User: The target is a DUF3331 domain-containing protein from Burkholderiaceae.

Target sequence: MLTEACRSGNATTQAPVVRVVEVSDDHLLVRWVEPGKCHYGEQKWRLGVASRNGYCVLSNRRIGRGEPAYRPTGRPRPRNYVAMIAVTAIEALYMAVARQID

Starting binder: MSKEKKIFIGVEFEDGKFSIFYDKDKIKVEIIITKKLLLKFRDKFLKKGIDIDNEKENKKKIYEIFVPAAIEYIRMLLEEAKESENQ

Structure prediction before any mutation:
């Protein structure tokens, strides 16, 4: 199994196309297209905690282990299971809209 | 001009959905603002005279709010990333 190799080789040509197609109170629906690896048309991501240090796929900010983050769900375990979206990236969306309305 | 990265930011409103597109470091991100998200701001829109349940008649006003919001959002994401690298 090369799960770690997928993580360690991500600097080459592994740019996913990421679409957050729905923002709900307790989950996101995400479309994920990673050429040569995986494709999920409407993947549910739930709020949890980061199981390891990583980066937000939307902003590239660092996410520390234990920090709240949205993570992919599904069975069998999705091939992008290490991917995370920071809660702050979703909160920033709400704040940006709120500033323009106020 | 040096070899600076270009960031495309686009906004579309179609079928009651706003899409924010940007392309950073060869990562293409699209965020679709759904009706569910718009409804969280319904009272604030109404205070500005915008009824989001009547999208056809308010489309221009909704765009005038969401285009600058999308730009600000992308700026906030970029700043967040920079700050996280500086700890």
């Amino acid at each position: 199994m090369l799960t770690e190799a997928c993580r360690s080789g991500n600097a080459t040509t592994q740019a996913p196309v990421v679409r957050v197609v729905e923002v709900s109170d307790d989950h996101l629906l995400v479309r994920w297209v990673e050429p040569g690896k995986c494709h999920y048309g409407e993947q549910k991501w739930r709020l949890g905690v980061a199981s390891r240090n990583g980066y937000c796929v939307l902003s590239n900010r660092r996410i520390g282990r234990g920090e709240p983050a949205y993570r992919p769900t599904g069975r069998p375990r999705p091939r992008n299971y290490v991917a995370m979206i920071a809660v702050t990236a979703i909160e920033a969306l709400y704040m940006a809209v709120a500033r323009q309305i106020d | 001009m040096s070899k600076e990265k270009k960031i495309f930011i686009g906004v579309e409103f179609e079928d009651g959905k706003f899409s924010i597109f940007y392309d950073k470091d060869k990562i293409k991100v699209e965020i679709i603002i759904t009706k569910k998200l718009l409804l969280k701001f319904r009272d604030k829109f109404l205070k500005k005279g915008i009824d989001i349940d009547n999208e056809k008649e308010n489309k221009k006003k909704i765009y005038e709010i969401f285009v600058p919001a999308a730009i600000e959002y992308i700026r906030m994401l970029l700043e967040e990333a920079k700050e996280s690298e500086n700890q």

Model: All structures and outcomes here come from computational prediction, with nothing measured in an assay.

User: What do the binder mutations K28F and Q87G do?

Model: Predicted affinity is much lower. Binder position 28, in strand 3, keeps its backbone hydrogen bond to target V18 but stops packing on V17, while G87 gives up only a faint touch on target R62. Binder I32 and L37 also lose contact with target V21 and L93, hinting at a wider disturbance. The starting design remains the baseline.

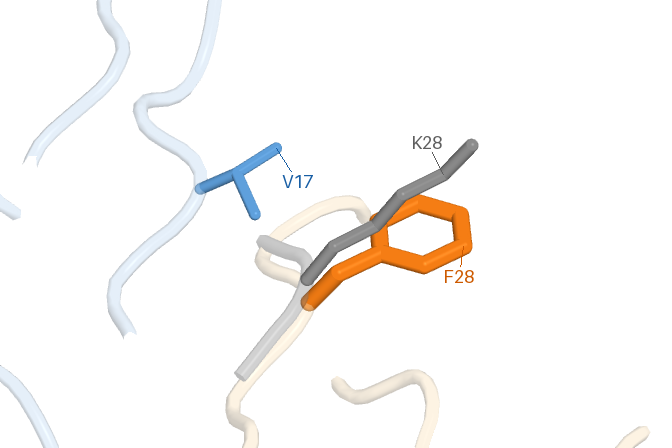
K28F beside target V17, with the old side chain gray, the new one orange and target residues blue. The close-ups each come from a single predicted structure, whose polar contacts are dashed; the text goes by what most predictions agree on, which may be fewer bonds.

User: What about E30R, I31V and S84T?

Model: Predicted affinity falls sharply, and no reliable binding pose emerges. In the baseline, binder E30 forms a salt bridge with target R19, I31 rests on target V20, and S84 meets target R61 and R62. Arginine at 30 would put two positive charges together, a plausible problem, though the other mutations may contribute.

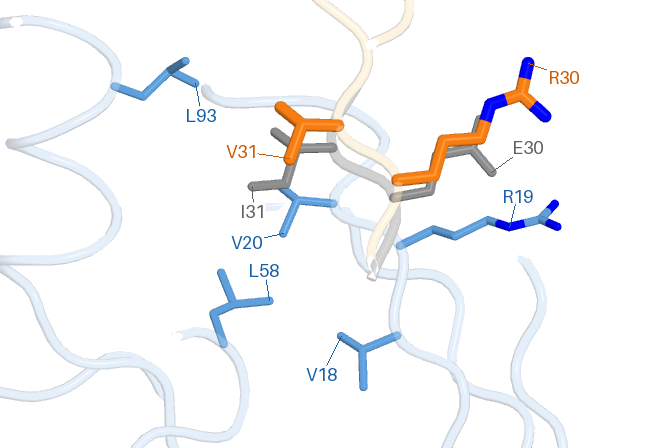
E30R and I31V with target V18, R19, V20, L58 and L93.

User: And Y22W, A69T and Y73V?

Model: This variant has far lower predicted affinity and cannot be placed with confidence. Binder Y22 and Y73 normally hydrogen-bond to the backbone of target L58 and A89. Y73 also covers target A92 and L93, and A69 fits against V97 and Q100. Valine may leave a gap, or threonine may crowd the target's helix, but the effects cannot be separated.

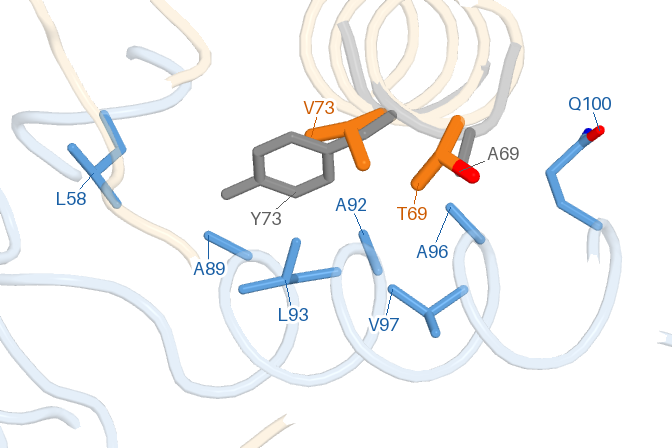
Y73V and A69T with target A89, A92, L93, V97 and Q100.

User: How do E72W and S84E, both in binder helix 2, fare?

Model: They give much lower predicted affinity. W72 still lies against target R99, but lacks glutamate's salt bridge to it and the contact with A96. E84 keeps the hydrogen bond to target R62's backbone while packing only on R61. Binder M76 and E80 lose contacts too. New contacts from binder K24 apparently do not compensate for this looser helix interface.

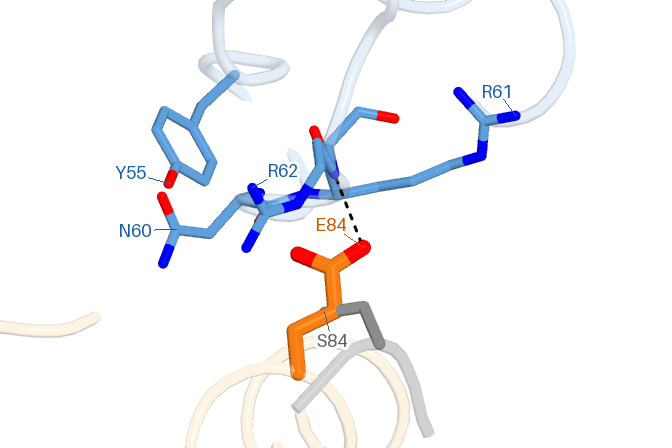
S84E near target N60, R61 and R62, with the old binder superimposed on the new pose.

User: What happens with I27Q and A81K?

Model: Predicted affinity is lower. Binder K81 meets target N60 as alanine does, while Q27 loses isoleucine's light touches on target A15, P16 and V57. Next door, binder K28 lets go of target V17 and its backbone bond to V18, so the strand pairing may be fraying at this end.

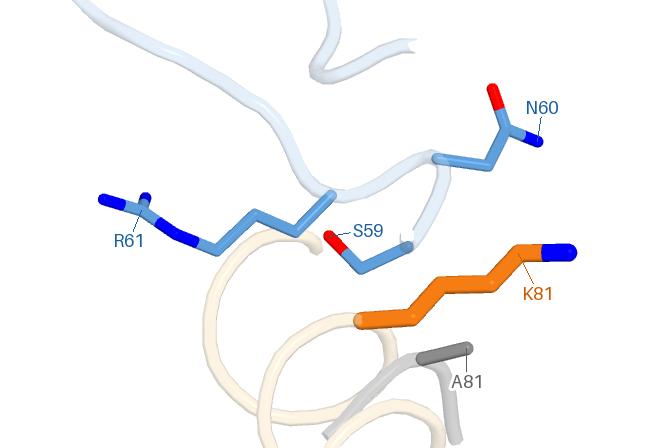
A81K with target S59, N60 and R61.

User: What about K28N with Q87N?

Model: Predicted affinity is essentially unchanged, and the baseline stays. Binder N28 retains the backbone bond to target V18 without packing on V17, and N87 has no lasting contact. The K28F variant loses that same V17 packing, so this loss alone seems unable to explain its large drop.

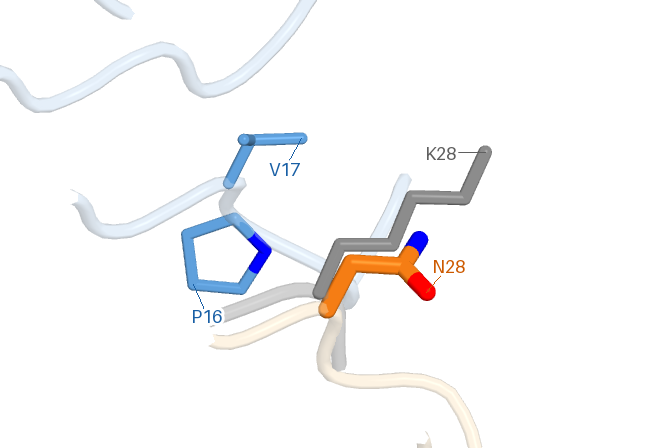
K28N beside target P16 and V17.

User: And I27A with Y73F?

Model: Predicted affinity is higher, making this the new baseline. Binder F73 loses the hydroxyl that bonds to target A89 but keeps its ring on A92 and L93, suggesting that hydrophobic cover matters more here. With the smaller A27 beside it, binder K28 gains a backbone hydrogen bond to target P16, extending the strand pairing. Either mutation could supply the gain.

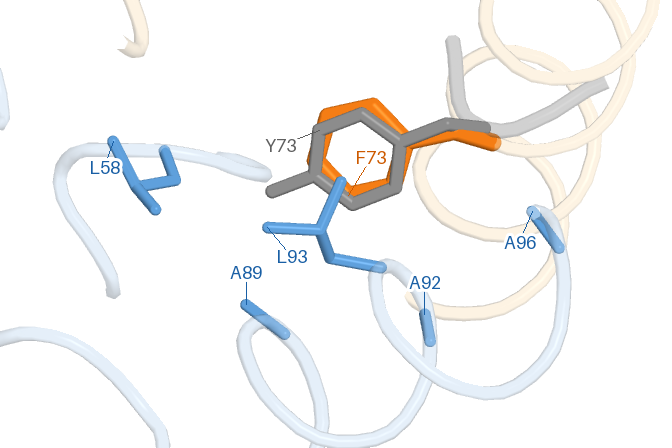
Y73F with target A89, A92, L93 and A96.

User: On that baseline, what do I32V and L37F do?

Model: They raise predicted affinity, and both are carried forward. Binder V32 preserves isoleucine's packing on target R19 and V21 and its backbone bond to V20. In helix 1, F37 reaches target V97 as well as L93 and Y94, and binder K24 gains a hydrogen bond to target N60. The larger ring plausibly fills the hydrophobic surface better, though it is not tested alone.

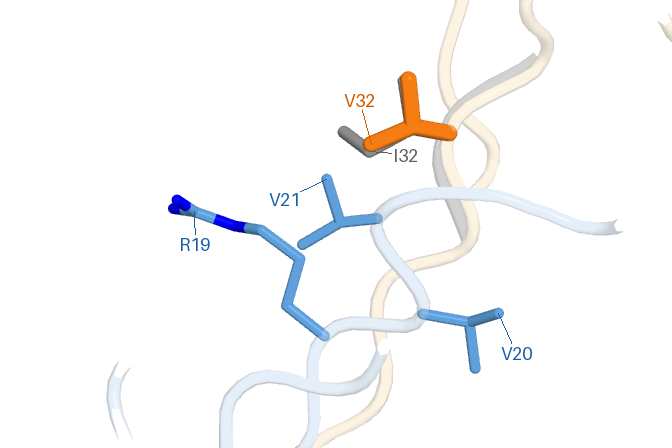
I32V with target R19, V20 and V21.

User: How about V29A and E30K?

Model: The result is much lower predicted affinity. Binder K30 keeps the backbone bonds to target V18 and V20, but replaces the salt bridge to R19 with a nearby like charge. A29 only grazes target L58, which valine packs against, and binder K24 loses contacts with target V57, L58 and N60. Both charge repulsion and lost packing are likely costs.

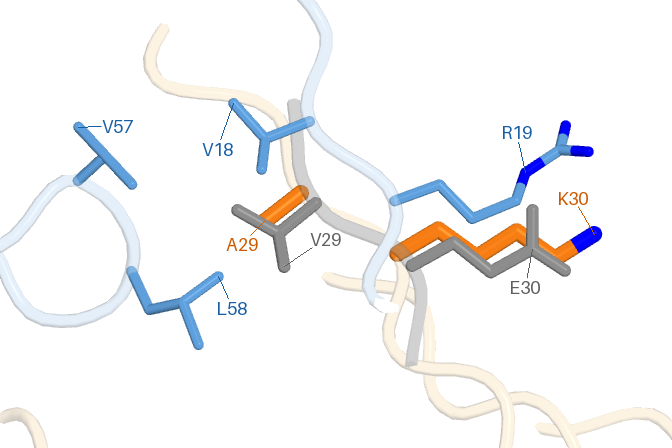
E30K and V29A with target V18, R19, V57 and L58.

User: What comes of I31Y, K36N and K40T?

Model: Predicted affinity drops steeply. Binder Y31 adds contacts with target L58 and L93, but in helix 1 the shorter, neutral N36 and T40 give up salt bridges to target E22 and D25, along with a hydrogen bond to S24 and packing on Y94. Those losses may outweigh the added contacts, or tyrosine may itself be too bulky.

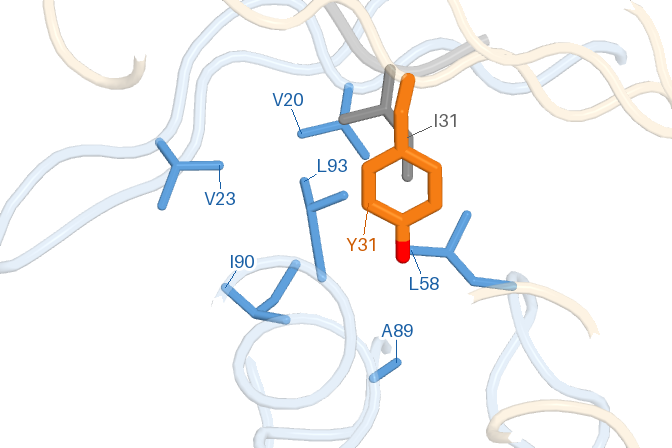
I31Y with target V20, L58 and L93.

User: And A27E with V29L?

Model: Here predicted affinity is far lower. Binder E27 makes no stable contact, whereas alanine brushes target A15, P16, V18 and V57. L29, although larger than valine, scarcely reaches target L58, and binder K24 loses contacts with the same loop. Since A29 also loses the L58 packing, valine's branched, strand-friendly shape may fit particularly well.

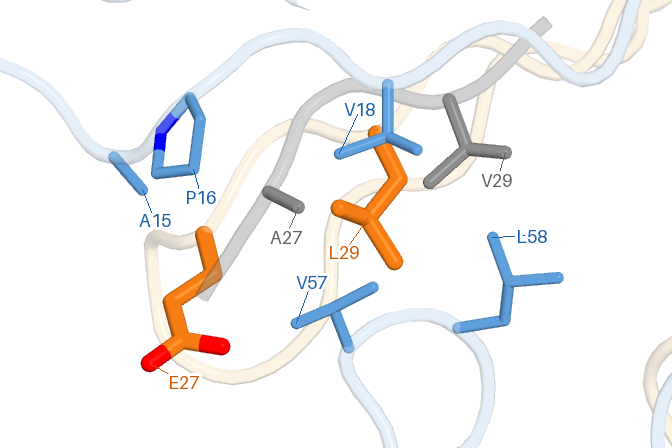
V29L and A27E with target A15, P16, V18, V57 and L58.

User: What do V32I and F73Q give?

Model: Much lower predicted affinity, with no dependable pose. Isoleucine at binder position 32 already docks well in earlier designs, so suspicion falls on F73Q. It puts a polar amide where a ring covers target A92 and L93, probably a poor match for those nonpolar side chains.

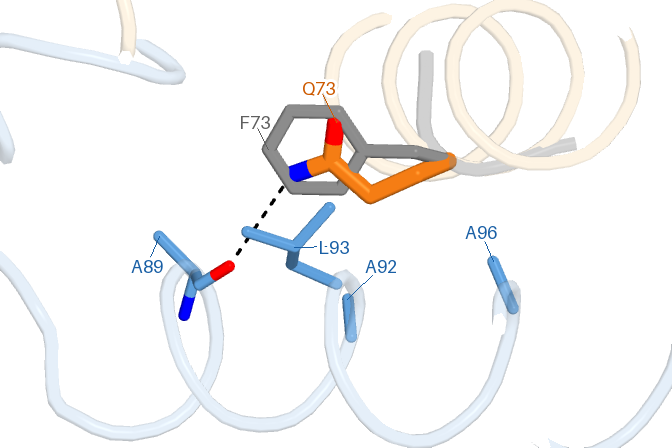
F73Q with target A89, A92, L93 and A96.

User: What about F41L and F66R?

Model: Predicted affinity plunges, and the binder's placement is uncertain. In the baseline, binder F41 spans target Y94, V97, A98 and I101, while F66 meets V97 from helix 2. Shrinking one and charging the other likely disrupts this shared hydrophobic cluster, although neither mutation is isolated.

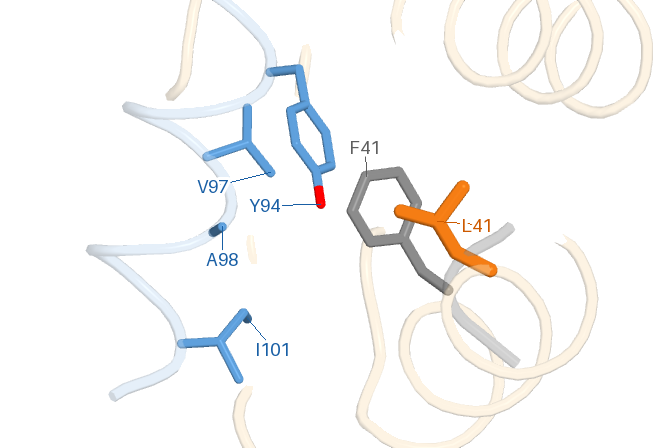
F41L with target Y94, V97, A98 and I101.

User: And E30W with F73A?

Model: This pair leaves predicted affinity far below the baseline. Binder W30 keeps the backbone bonds and packs on target R19, but cannot form a salt bridge. A73 retains target L93 and loses A92, and binder I31 slips off target V20. Lost charge pairing and reduced hydrophobic cover could both contribute.

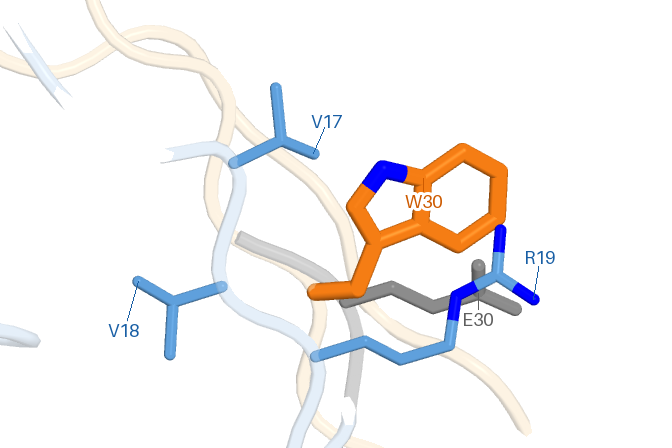
E30W with target V17, V18 and R19.

User: How do K24T, K56E and I65V fare?

Model: Predicted affinity is higher, and all three enter the baseline. The contacts do not explain why. Binder T24, in strand 2, only skims target V57, L58 and N60, giving up lysine's hydrogen bonds and packing. Position 56 stays off the interface, and V65 meets target I101 as isoleucine does. The K24 contacts thus look dispensable, and a weak explanation for the earlier drops.

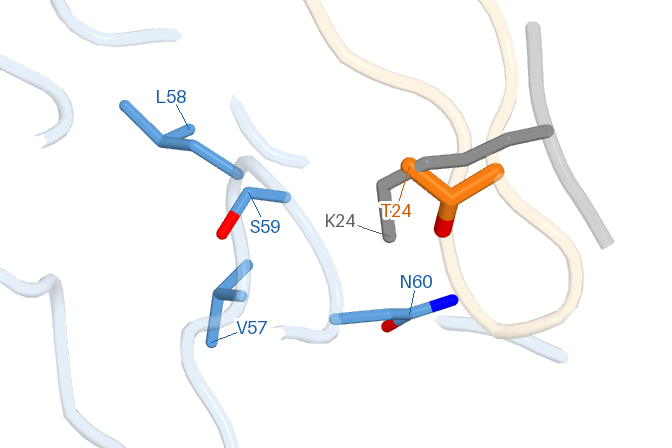
K24T with target V57, L58, S59 and N60.

User: What about V32N and K36R?

Model: Predicted affinity stays about level, so neither is kept. Binder N32 maintains the backbone bond to target V20 and the packing on R19 and V21. R36 preserves the salt bridge to target E22, though the hydrogen bond to S24 goes, as does binder V29's packing on target L58. Keeping the strand pairing and the charge may be enough here.

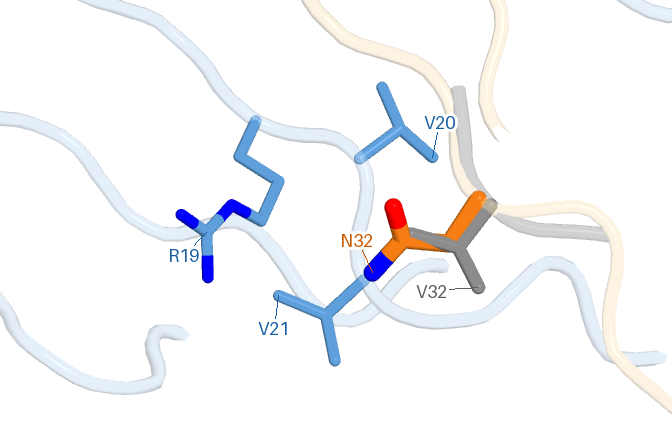
V32N with target R19, V20 and V21.

User: Which design is best overall?

Model: The one carrying K24T, I27A, I32V, L37F, K56E, I65V and Y73F. Its predicted affinity is much higher than the starting design's, and its interface is modelled with confidence.

Final sequence: MSKEKKIFIGVEFEDGKFSIFYDTDKAKVEIVITKKFLLKFRDKFLKKGIDIDNEEENKKKIYEVFVPAAIEFIRMLLEEAKESENQ

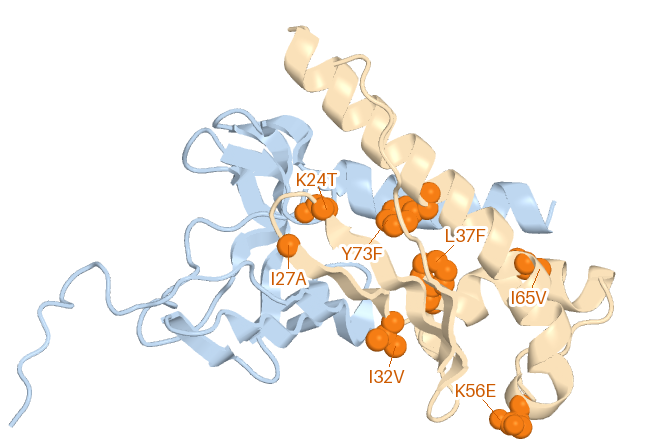
The whole final complex, with the target pale blue, the binder pale orange and side chains that differ from the start as orange spheres.

User: What does this target want from a binder?

Model: The predictions favor a strand, binder positions 28 to 32, whose backbone pairs with target P16, V18 and V20. The best design has a small alanine just before it at 27, valine at 29 against target L58 and isoleucine at 31 against V20. Position 32 appears more tolerant.

They also favor hydrophobic cover for the target's helix from A92 to I101, supplied by phenylalanines at binder positions 37, 41, 45, 66 and 73, with a small alanine at 69. Position 73 seems to need a ring but no hydroxyl. Around this core, charges are complementary: binder E30 and E72 face target R19 and R99, while binder K36, K40 and K44 face target E22, D25 and D102.

Since mutations always come in groups, the cautions are inferences. The predictions argue against positive charge at binder position 30, removing the salt bridges, replacing V29, and putting smaller or polar side chains in place of the aromatic rings.